Interviewer: What is the target?

Designer: It is a PAS domain-containing protein from Ferrovibrio sp., possibly just one domain of it. The site is a largely hydrophobic patch formed by helices, loops and neighboring strands, with some charged residues.

Interviewer: The target sequence is: MTVSDDCADPPGAPPDAVVERSEDVAAATRHPLLRRLFQYWFDKAAGRMAPARGDIDPVDFPYAIGWVTLVDVLEDGAEFQARVFGGAMAILAGQELSGRTSAAIQDPELRQAIMTNLRWVVTNRRPLRIYRELTTAQRRYRYETVILPLSSDGQTVDQLLMAATPPLSEAG

The starting design, a 72-residue minibinder, is: MSFREKVIEATKIVEKYDKNGSLSEEDEKRFRILFNEVAEEVFGDNEEIKRLPLEQKIKIFRPIAKFVYDWN

Predicted structure:
Amino acid sequence: MTVSDDCADPPGAPPDAVVERSEDVAAATRHPLLRRLFQYWFDKAAGRMAPARGDIDPVDFPYAIGWVTLVDVLEDGAEFQARVFGGAMAILAGQELSGRTSAAIQDPELRQAIMTNLRWVVTNRRPLRIYRELTTAQRRYRYETVILPLSSDGQTVDQLLMAATPPLSEAG
Amino acid sequence: MSFREKVIEATKIVEKYDKNGSLSEEDEKRFRILFNEVAEEVFGDNEEIKRLPLEQKIKIFRPIAKFVYDWN
Repeated sequence: MTVSDDCADPPGAPPDAVVERSEDVAAATRHPLLRRLFQYWFDKAAGRMAPARGDIDPVDFPYAIGWVTLVDVLEDGAEFQARVFGGAMAILAGQELSGRTSAAIQDPELRQAIMTNLRWVVTNRRPLRIYRELTTAQRRYRYETVILPLSSDGQTVDQLLMAATPPLSEAG
Repeated sequence: MSFREKVIEATKIVEKYDKNGSLSEEDEKRFRILFNEVAEEVFGDNEEIKRLPLEQKIKIFRPIAKFVYDWN
């Protein structure tokens, strides 16, 4: 997959990066784990722009625990902090980030790609689905991700529920 | 017994392990049961995980417990 009609990477993307992004998360998300998590989030939002942090409980999504990061939005999206970080996410990111900010992401191209997408969700107050193949100087990443806003006041996105998986199947 | 209750009980056993450097036979048997049930919900049915030695089960369990406890 080399073309996406709803996505643009920031300048400096690696030569063989492939990015698909969609604001229609329900229609676009393929991995069943991410689909289940999105549906859970959607149900908890109950028609609001986003659920509050307190509406979400990890005991309702044990199938996703290793793949989820709860992200605090700092300084209106200037920085992000991984309050809770799934163990399988450490494999995808190439490092353990629990309790650390996005500035601690060692691979600068991965860091920029992640921060761009998180900021988009904060600014637009809508969920986002991404499929990315990203080759950096450090490693090759292939993942599907959903980024789901959380809001304590119903107006500002103050946290993000982010989940990422390897792609479902290369044969499909 | 709920997923949260299993995580809480298993965490208490791991705390004994951390304090004492070992577990009683009873605590080890209880931990293996709780861990296998928790791991099945998190990773699905996997016989290789069920056969892991105690120390590896504890290693896998810690990030799951941390995730659940840190959420609040």

Where do the structures and outcomes come from?

Designer: All of them are computed, and nothing is measured at the bench. Each design is compared with the baseline, the best one so far.

Interviewer: The first design pairs p.Phe67Val with p.Trp71Phe in binder helix 4. Phe67 rests against target Pro58, Phe61, Ile65, Val68 and Val84. Trp71 contacts target Ile56, Pro58, Phe61, Leu70 and Leu161, and hydrogen-bonds through its backbone to Arg53 and also to the backbone of Ile56. How do you rate the pair?

Designer: Neutral, by prediction, so the baseline stays. Val67 keeps target Ile65 and Val84, and binder Ile64 reaches Ile65. Phe71 retains the hydrophobic contacts and the Arg53 bond and adds Val84, but without a ring NH it loses the Ile56 bond. Both substitutions could be harmless, or they could cancel.

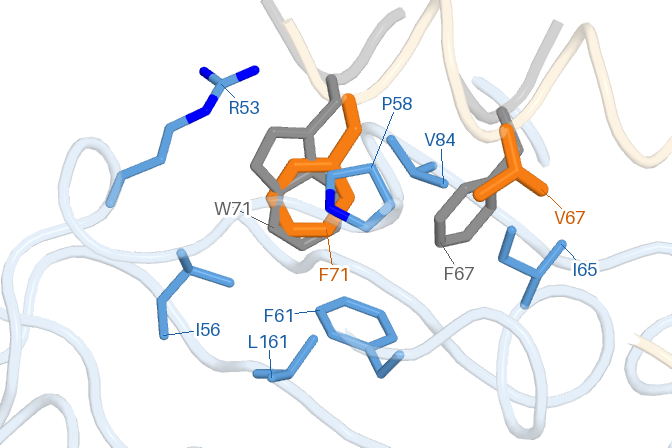
The substitutions p.Phe67Val and p.Trp71Phe near target Arg53, Ile56, Pro58, Ile65 and Val84, with old side chains gray, new ones orange and target residues blue. Throughout, dashed lines are the polar contacts of just the one model drawn; some don't hold up in repeat predictions, and the text doesn't count them.

Interviewer: Binder Asp70, in helix 4, only grazes target Arg53 and Val84. What's the verdict on p.Asp70Gly?

Designer: Unfavorable, with weaker predicted binding. The complex has no reliable modelled arrangement, so I can't describe new contacts. Glycine's flexibility may loosen the helix right beside binder Trp71.

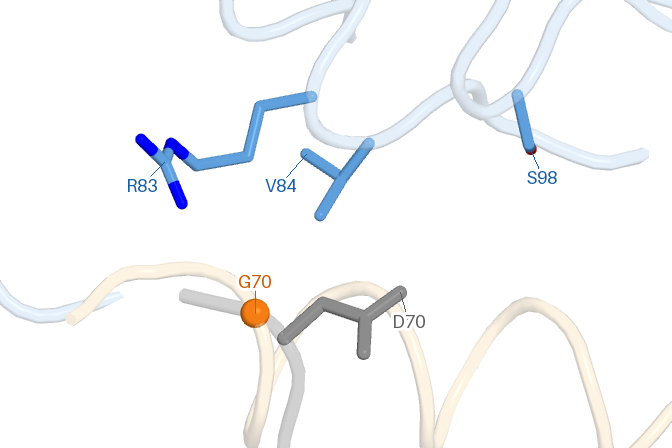
The substitution p.Asp70Gly, with target Arg83, Val84 and Ser98.

Interviewer: Binder Glu41, in helix 2, lies against target Pro62. Does p.Glu41Met, together with p.Trp71Phe at the hydrogen-bonding tryptophan, make a better binder?

Designer: No, a poorer one is predicted, and its placement is uncertain. Losing either the charge or the indole ring could matter, but this design can't separate them.

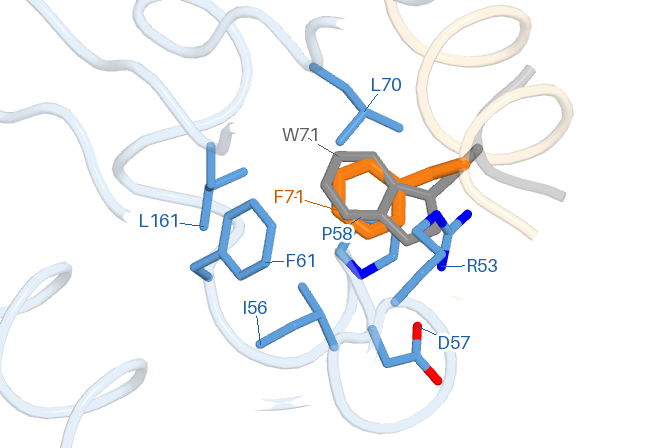
The substitution p.Trp71Phe, with target Arg53, Ile56, Pro58, Phe61, Leu70 and Leu161.

Interviewer: Rate p.Trp71Tyr with p.Asn72Tyr. Next to the binder's well-packed Trp71, its terminal Asn72 just brushes target Arg53.

Designer: Very harmful, the prediction says, with no dependable binding position. Tyrosine at 71 may put a hydroxyl among hydrophobic groups without reproducing tryptophan's hydrogen bond, though the added bulk at 72 could also be responsible.

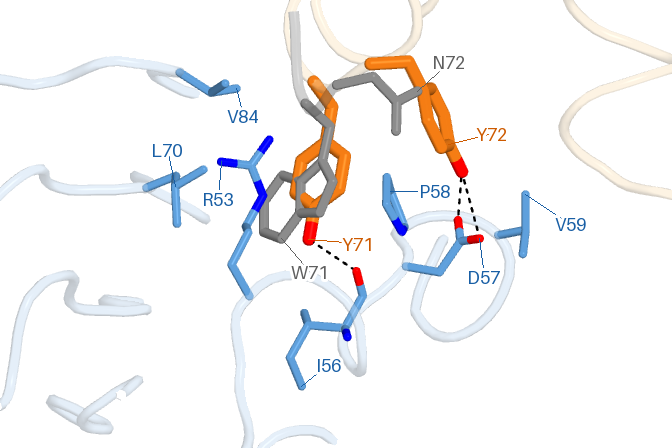
The substitutions p.Trp71Tyr and p.Asn72Tyr, with target Arg53, Ile56, Pro58, Leu70 and Val84.

Interviewer: In binder helix 1, Phe3 covers target Val59, Pro62 and Ile65. What's the verdict on p.Phe3Met?

Designer: Unfavorable: computed binding weakens, and the new contacts can't be trusted. Methionine is hydrophobic too, so I infer that shape matters. A flat, rigid ring probably covers the proline and its neighbors better than a flexible chain.

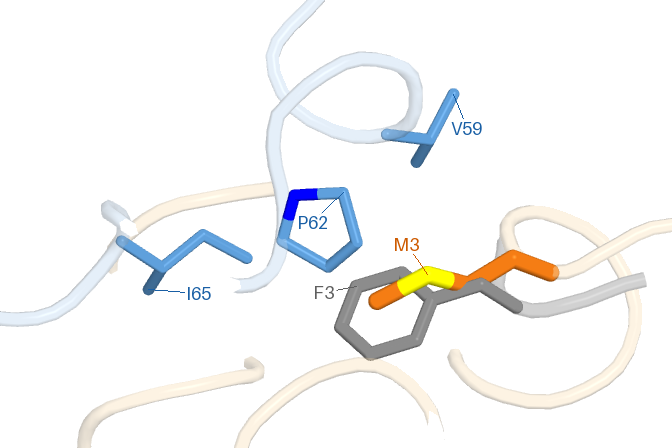
The substitution p.Phe3Met, with target Val59, Pro62 and Ile65.

Interviewer: Back to binder Phe67, in the hydrophobic patch around target Phe61, Ile65 and Val84. Is the p.Phe67Trp version a better binder?

Designer: No, it's predicted to be poorer, and it has no well-defined placement. The larger ring system may need more room than the patch offers.

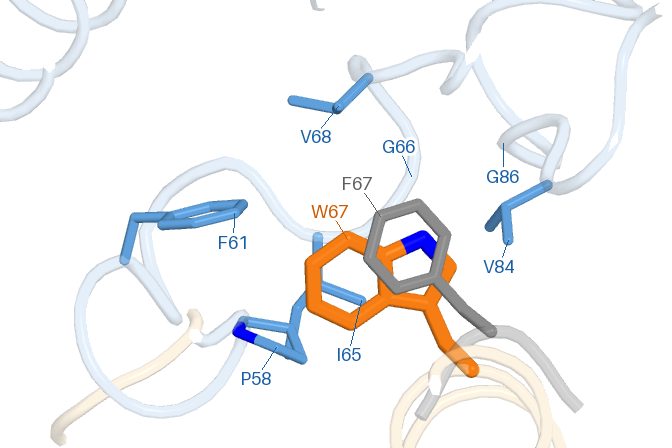
The substitution p.Phe67Trp, with target Pro58, Phe61, Ile65, Val68 and Val84.

Interviewer: How do you rate p.Phe67Ala, at that same position, with p.Asn72Gln, at the residue that skims target Arg53?

Designer: Harmful, going by the model, which leaves the docking unresolved. Alanine's lone methyl group may be too small to fill the patch, but the glutamine's share is unknown.

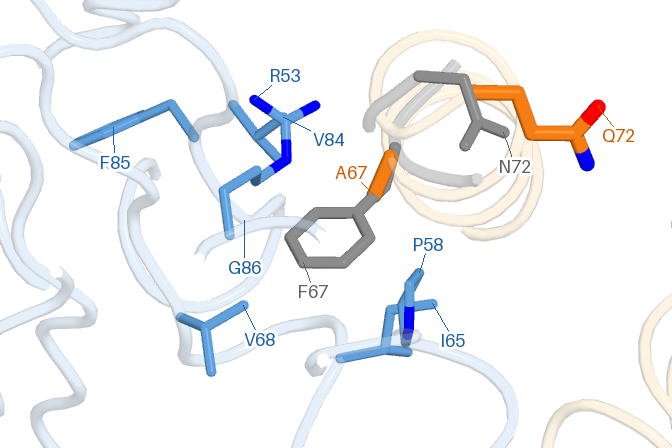
The substitutions p.Phe67Ala and p.Asn72Gln, with target Arg53, Pro58, Ile65 and Val84.

Interviewer: Another design combines p.Phe67Leu with p.Asp70Ser, replacing the ring in that patch and the aspartate at the fringe of target Arg53 and Val84. Your verdict?

Designer: Unfavorable, with weaker binding expected and no trustworthy structure. Leucine could be the wrong shape, or serine could support the helix less well than aspartate. Neither is isolated here.

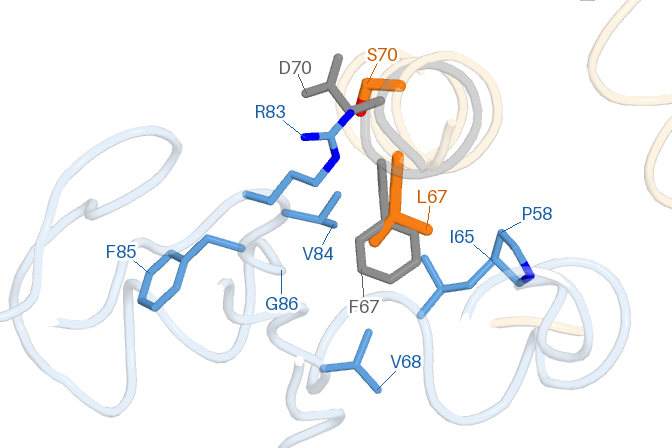
The substitutions p.Phe67Leu and p.Asp70Ser, with target Pro58, Ile65, Arg83 and Val84.

Interviewer: Binder Val42, in helix 2, makes only glancing contact with target Pro62 and Tyr63. Does p.Val42Phe bind better?

Designer: No, it's predicted to be far poorer, with no convincing fit to the target. Light contact needn't mean spare room, and the ring may crowd the target or the binder's own helices.

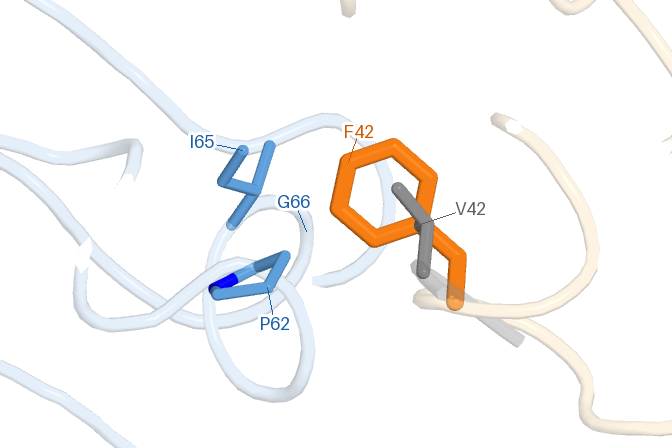
The substitution p.Val42Phe, laid onto the earlier design's pose, with target Pro62, Ile65 and Gly66.

Interviewer: Binder Arg4, in helix 1, forms a salt bridge with target Asp57 and leans on Val59. Rate p.Arg4Gln.

Designer: Harmful, according to the prediction, and the binder's position becomes doubtful. Glutamine is shorter and uncharged, so it can't form that salt bridge, which is the likely cost.

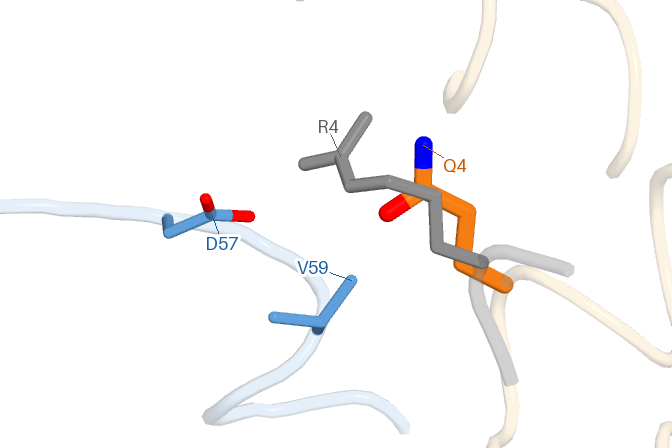
The substitution p.Arg4Gln, with target Asp57 and Val59.

Interviewer: What's the verdict on p.Val42Ile, again at the valine bordering target Pro62 and Tyr63?

Designer: Strongly unfavorable, with much weaker predicted binding and no reliable pose. Isoleucine adds just one carbon. Together with the phenylalanine result, that suggests a tight size limit, though the sparse contacts don't show why.

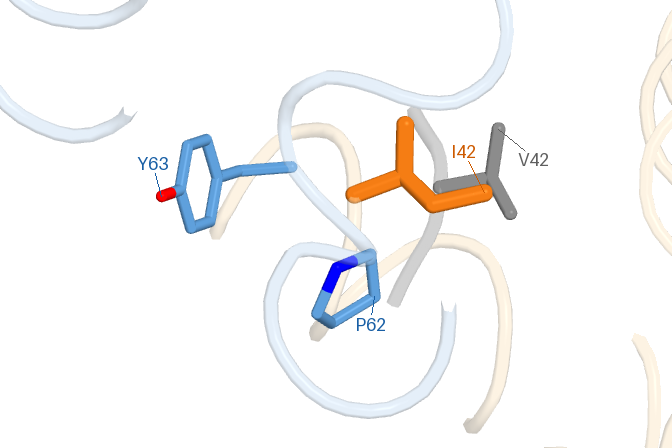
The substitution p.Val42Ile, with target Pro62 and Tyr63.

Interviewer: Suppose p.Val42Ile comes with p.Phe3Val, replacing the ring over target Val59, Pro62 and Ile65. Is that a better binder than the baseline?

Designer: No, the computed result is far poorer, and the arrangement stays uncertain. Valine probably covers less of that surface, but p.Val42Ile causes a large drop alone, so I can't assign a cost to p.Phe3Val.

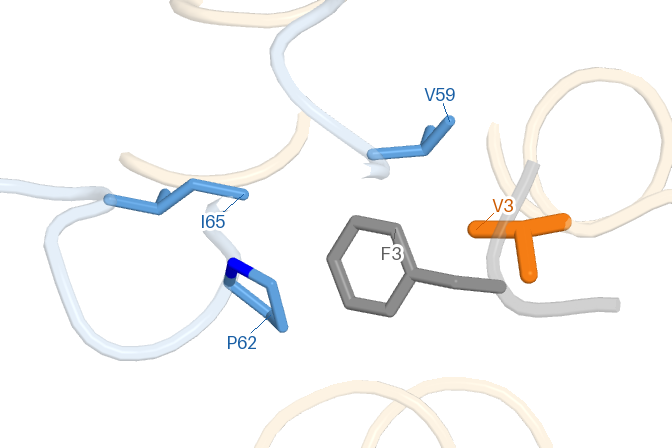
The substitution p.Phe3Val, with target Val59, Pro62 and Ile65.

Interviewer: Rate p.Phe67Val on its own. The phenylalanine touches target Pro58, Phe61, Ile65, Val68 and Val84.

Designer: Highly beneficial, by prediction, and it becomes the baseline. Val67 keeps target Pro58, Ile65 and Val84 but gives up the others. Meanwhile binder Val42 and Ile64 gain contact with target Ile65, and binder Val68 with target Val59. A compact, branched side chain seems to let the surrounding binder settle closer. Since the same substitution gives no gain alongside p.Trp71Phe, losing the tryptophan apparently cancels the benefit.

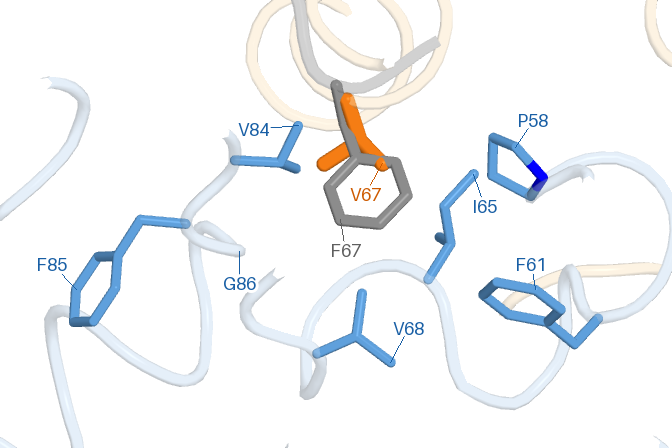
The substitution p.Phe67Val, with target Pro58, Phe61, Ile65, Val68 and Val84.

Interviewer: On that baseline, what's the verdict on p.Glu41Met alone, where the glutamate meets target Pro62?

Designer: Unfavorable: modelled binding is weaker. Met41 still touches Pro62, but binder Val67 loses target Pro58, binder Val68 loses target Val59, and binder Trp71 loses target Leu161. The binder may shift slightly, though the local contact doesn't explain why.

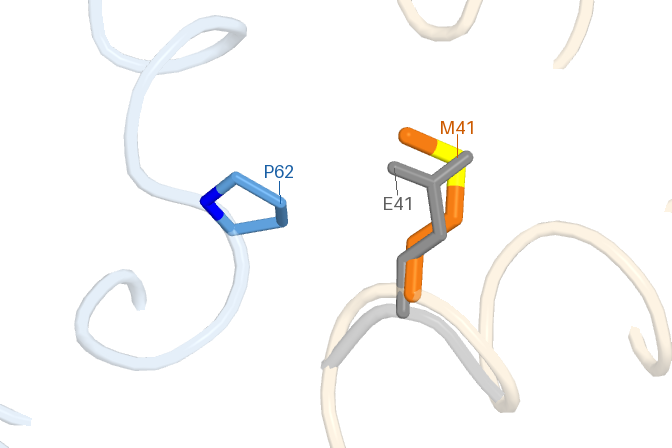
The substitution p.Glu41Met, with target Pro62.

Interviewer: Now p.Glu41Met, beside target Pro62, is joined by p.Glu37Gln, at a binder helix 2 residue with no lasting target contact. Is this version better than the baseline?

Designer: No, it's expected to be poorer. Gln37 makes no stable contact either, Met41 stays on Pro62, and binder Val68 loses target Val59. Removing the nearby charge doesn't rescue the methionine.

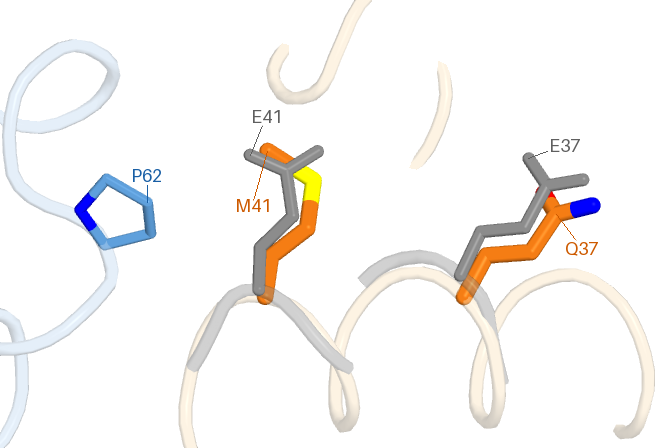
The substitutions p.Glu37Gln and p.Glu41Met, with target Pro62.

Interviewer: In the current baseline, binder Asp70 lightly touches target Arg83 and Val84. How do you rate p.Asp70Gly here?

Designer: Harmful, the model suggests. Gly70 grazes the same residues, but binder Val67 loses target Pro58 and binder Val68 loses target Val59. Those losses within helix 4 fit the idea that glycine makes it less stable.

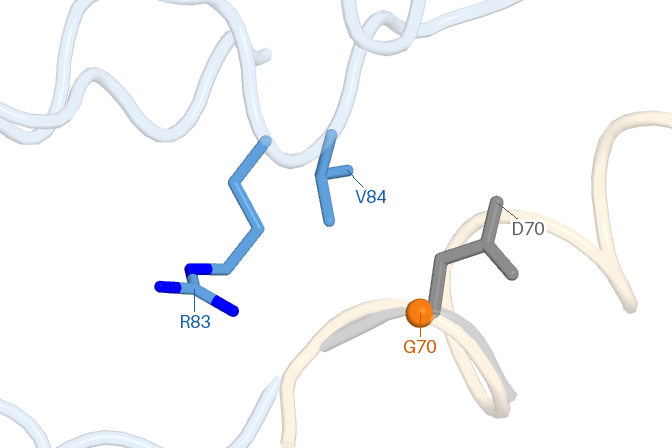
The substitution p.Asp70Gly, with target Arg83 and Val84.

Interviewer: Binder Val68, in helix 4, sits against target Val59, while binder Asn72 skims target Arg53 and Arg83. What's the verdict on p.Val68Ile with p.Asn72Gln?

Designer: Favorable, with stronger predicted binding, and both carry forward. Ile68 trades target Val59 for Pro58 and Ile65, while Gln72 only brushes Arg53. Isoleucine's longer hydrophobic reach is a plausible reason, but neither substitution appears alone, so the credit belongs to the pair.

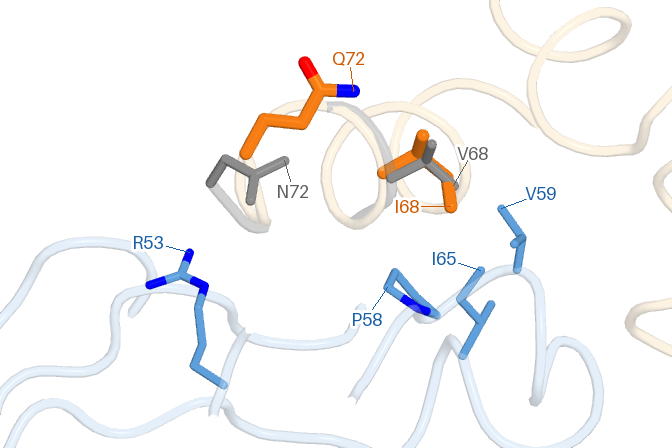
The substitutions p.Val68Ile and p.Asn72Gln, with target Arg53, Pro58, Val59 and Ile65.

Interviewer: Which design is best overall?

Designer: The one carrying p.Phe67Val, p.Val68Ile and p.Asn72Gln. Its interface is confidently modelled, and it's predicted to bind far better than the start. Its sequence is: MSFREKVIEATKIVEKYDKNGSLSEEDEKRFRILFNEVAEEVFGDNEEIKRLPLEQKIKIFRPIAKVIYDWQ

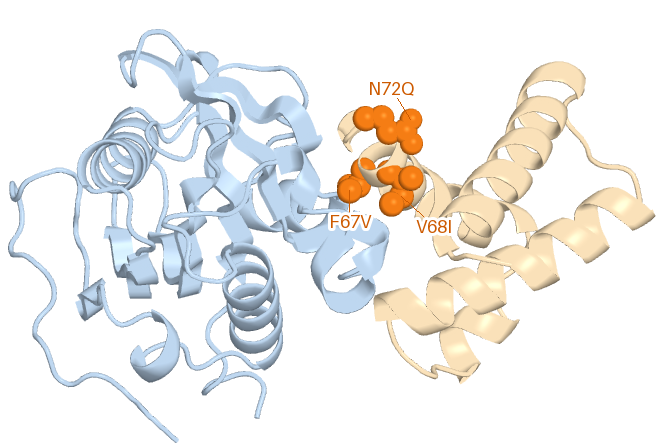
The whole final complex, with the target pale blue, the binder pale orange and the side chains that differ from the start as orange spheres.

Interviewer: So what does this target want from a binder?

Designer: The predictions favor closely fitted hydrophobic side chains, backed by a few polar links. Binder Trp71 lies among target Ile56, Pro58, Phe61, Leu70, Val84 and Leu161, with hydrogen bonds to Arg53 and Ile56. Binder Phe3 supplies a ring over target Val59, Pro62 and Ile65, and binder Arg4 a positive charge for target Asp57.

Around target Ile65, they favor aliphatic residues on the binder: valine at 42, isoleucine at 64, and valine at 67, which also meets target Val84. Isoleucine at 68, reaching target Pro58, is favored in combination with glutamine at 72.

On the binder, the predictions argue against enlarging Val42, aromatic bulk at 67, methionine at 3 or 41, glycine at 70, and giving up Arg4 or Trp71. Alanine and leucine at 67 also fare worse, though only in pairs. Even marginal contacts deserve care, since changing binder Val42 or Asp70 is enough to weaken predicted binding.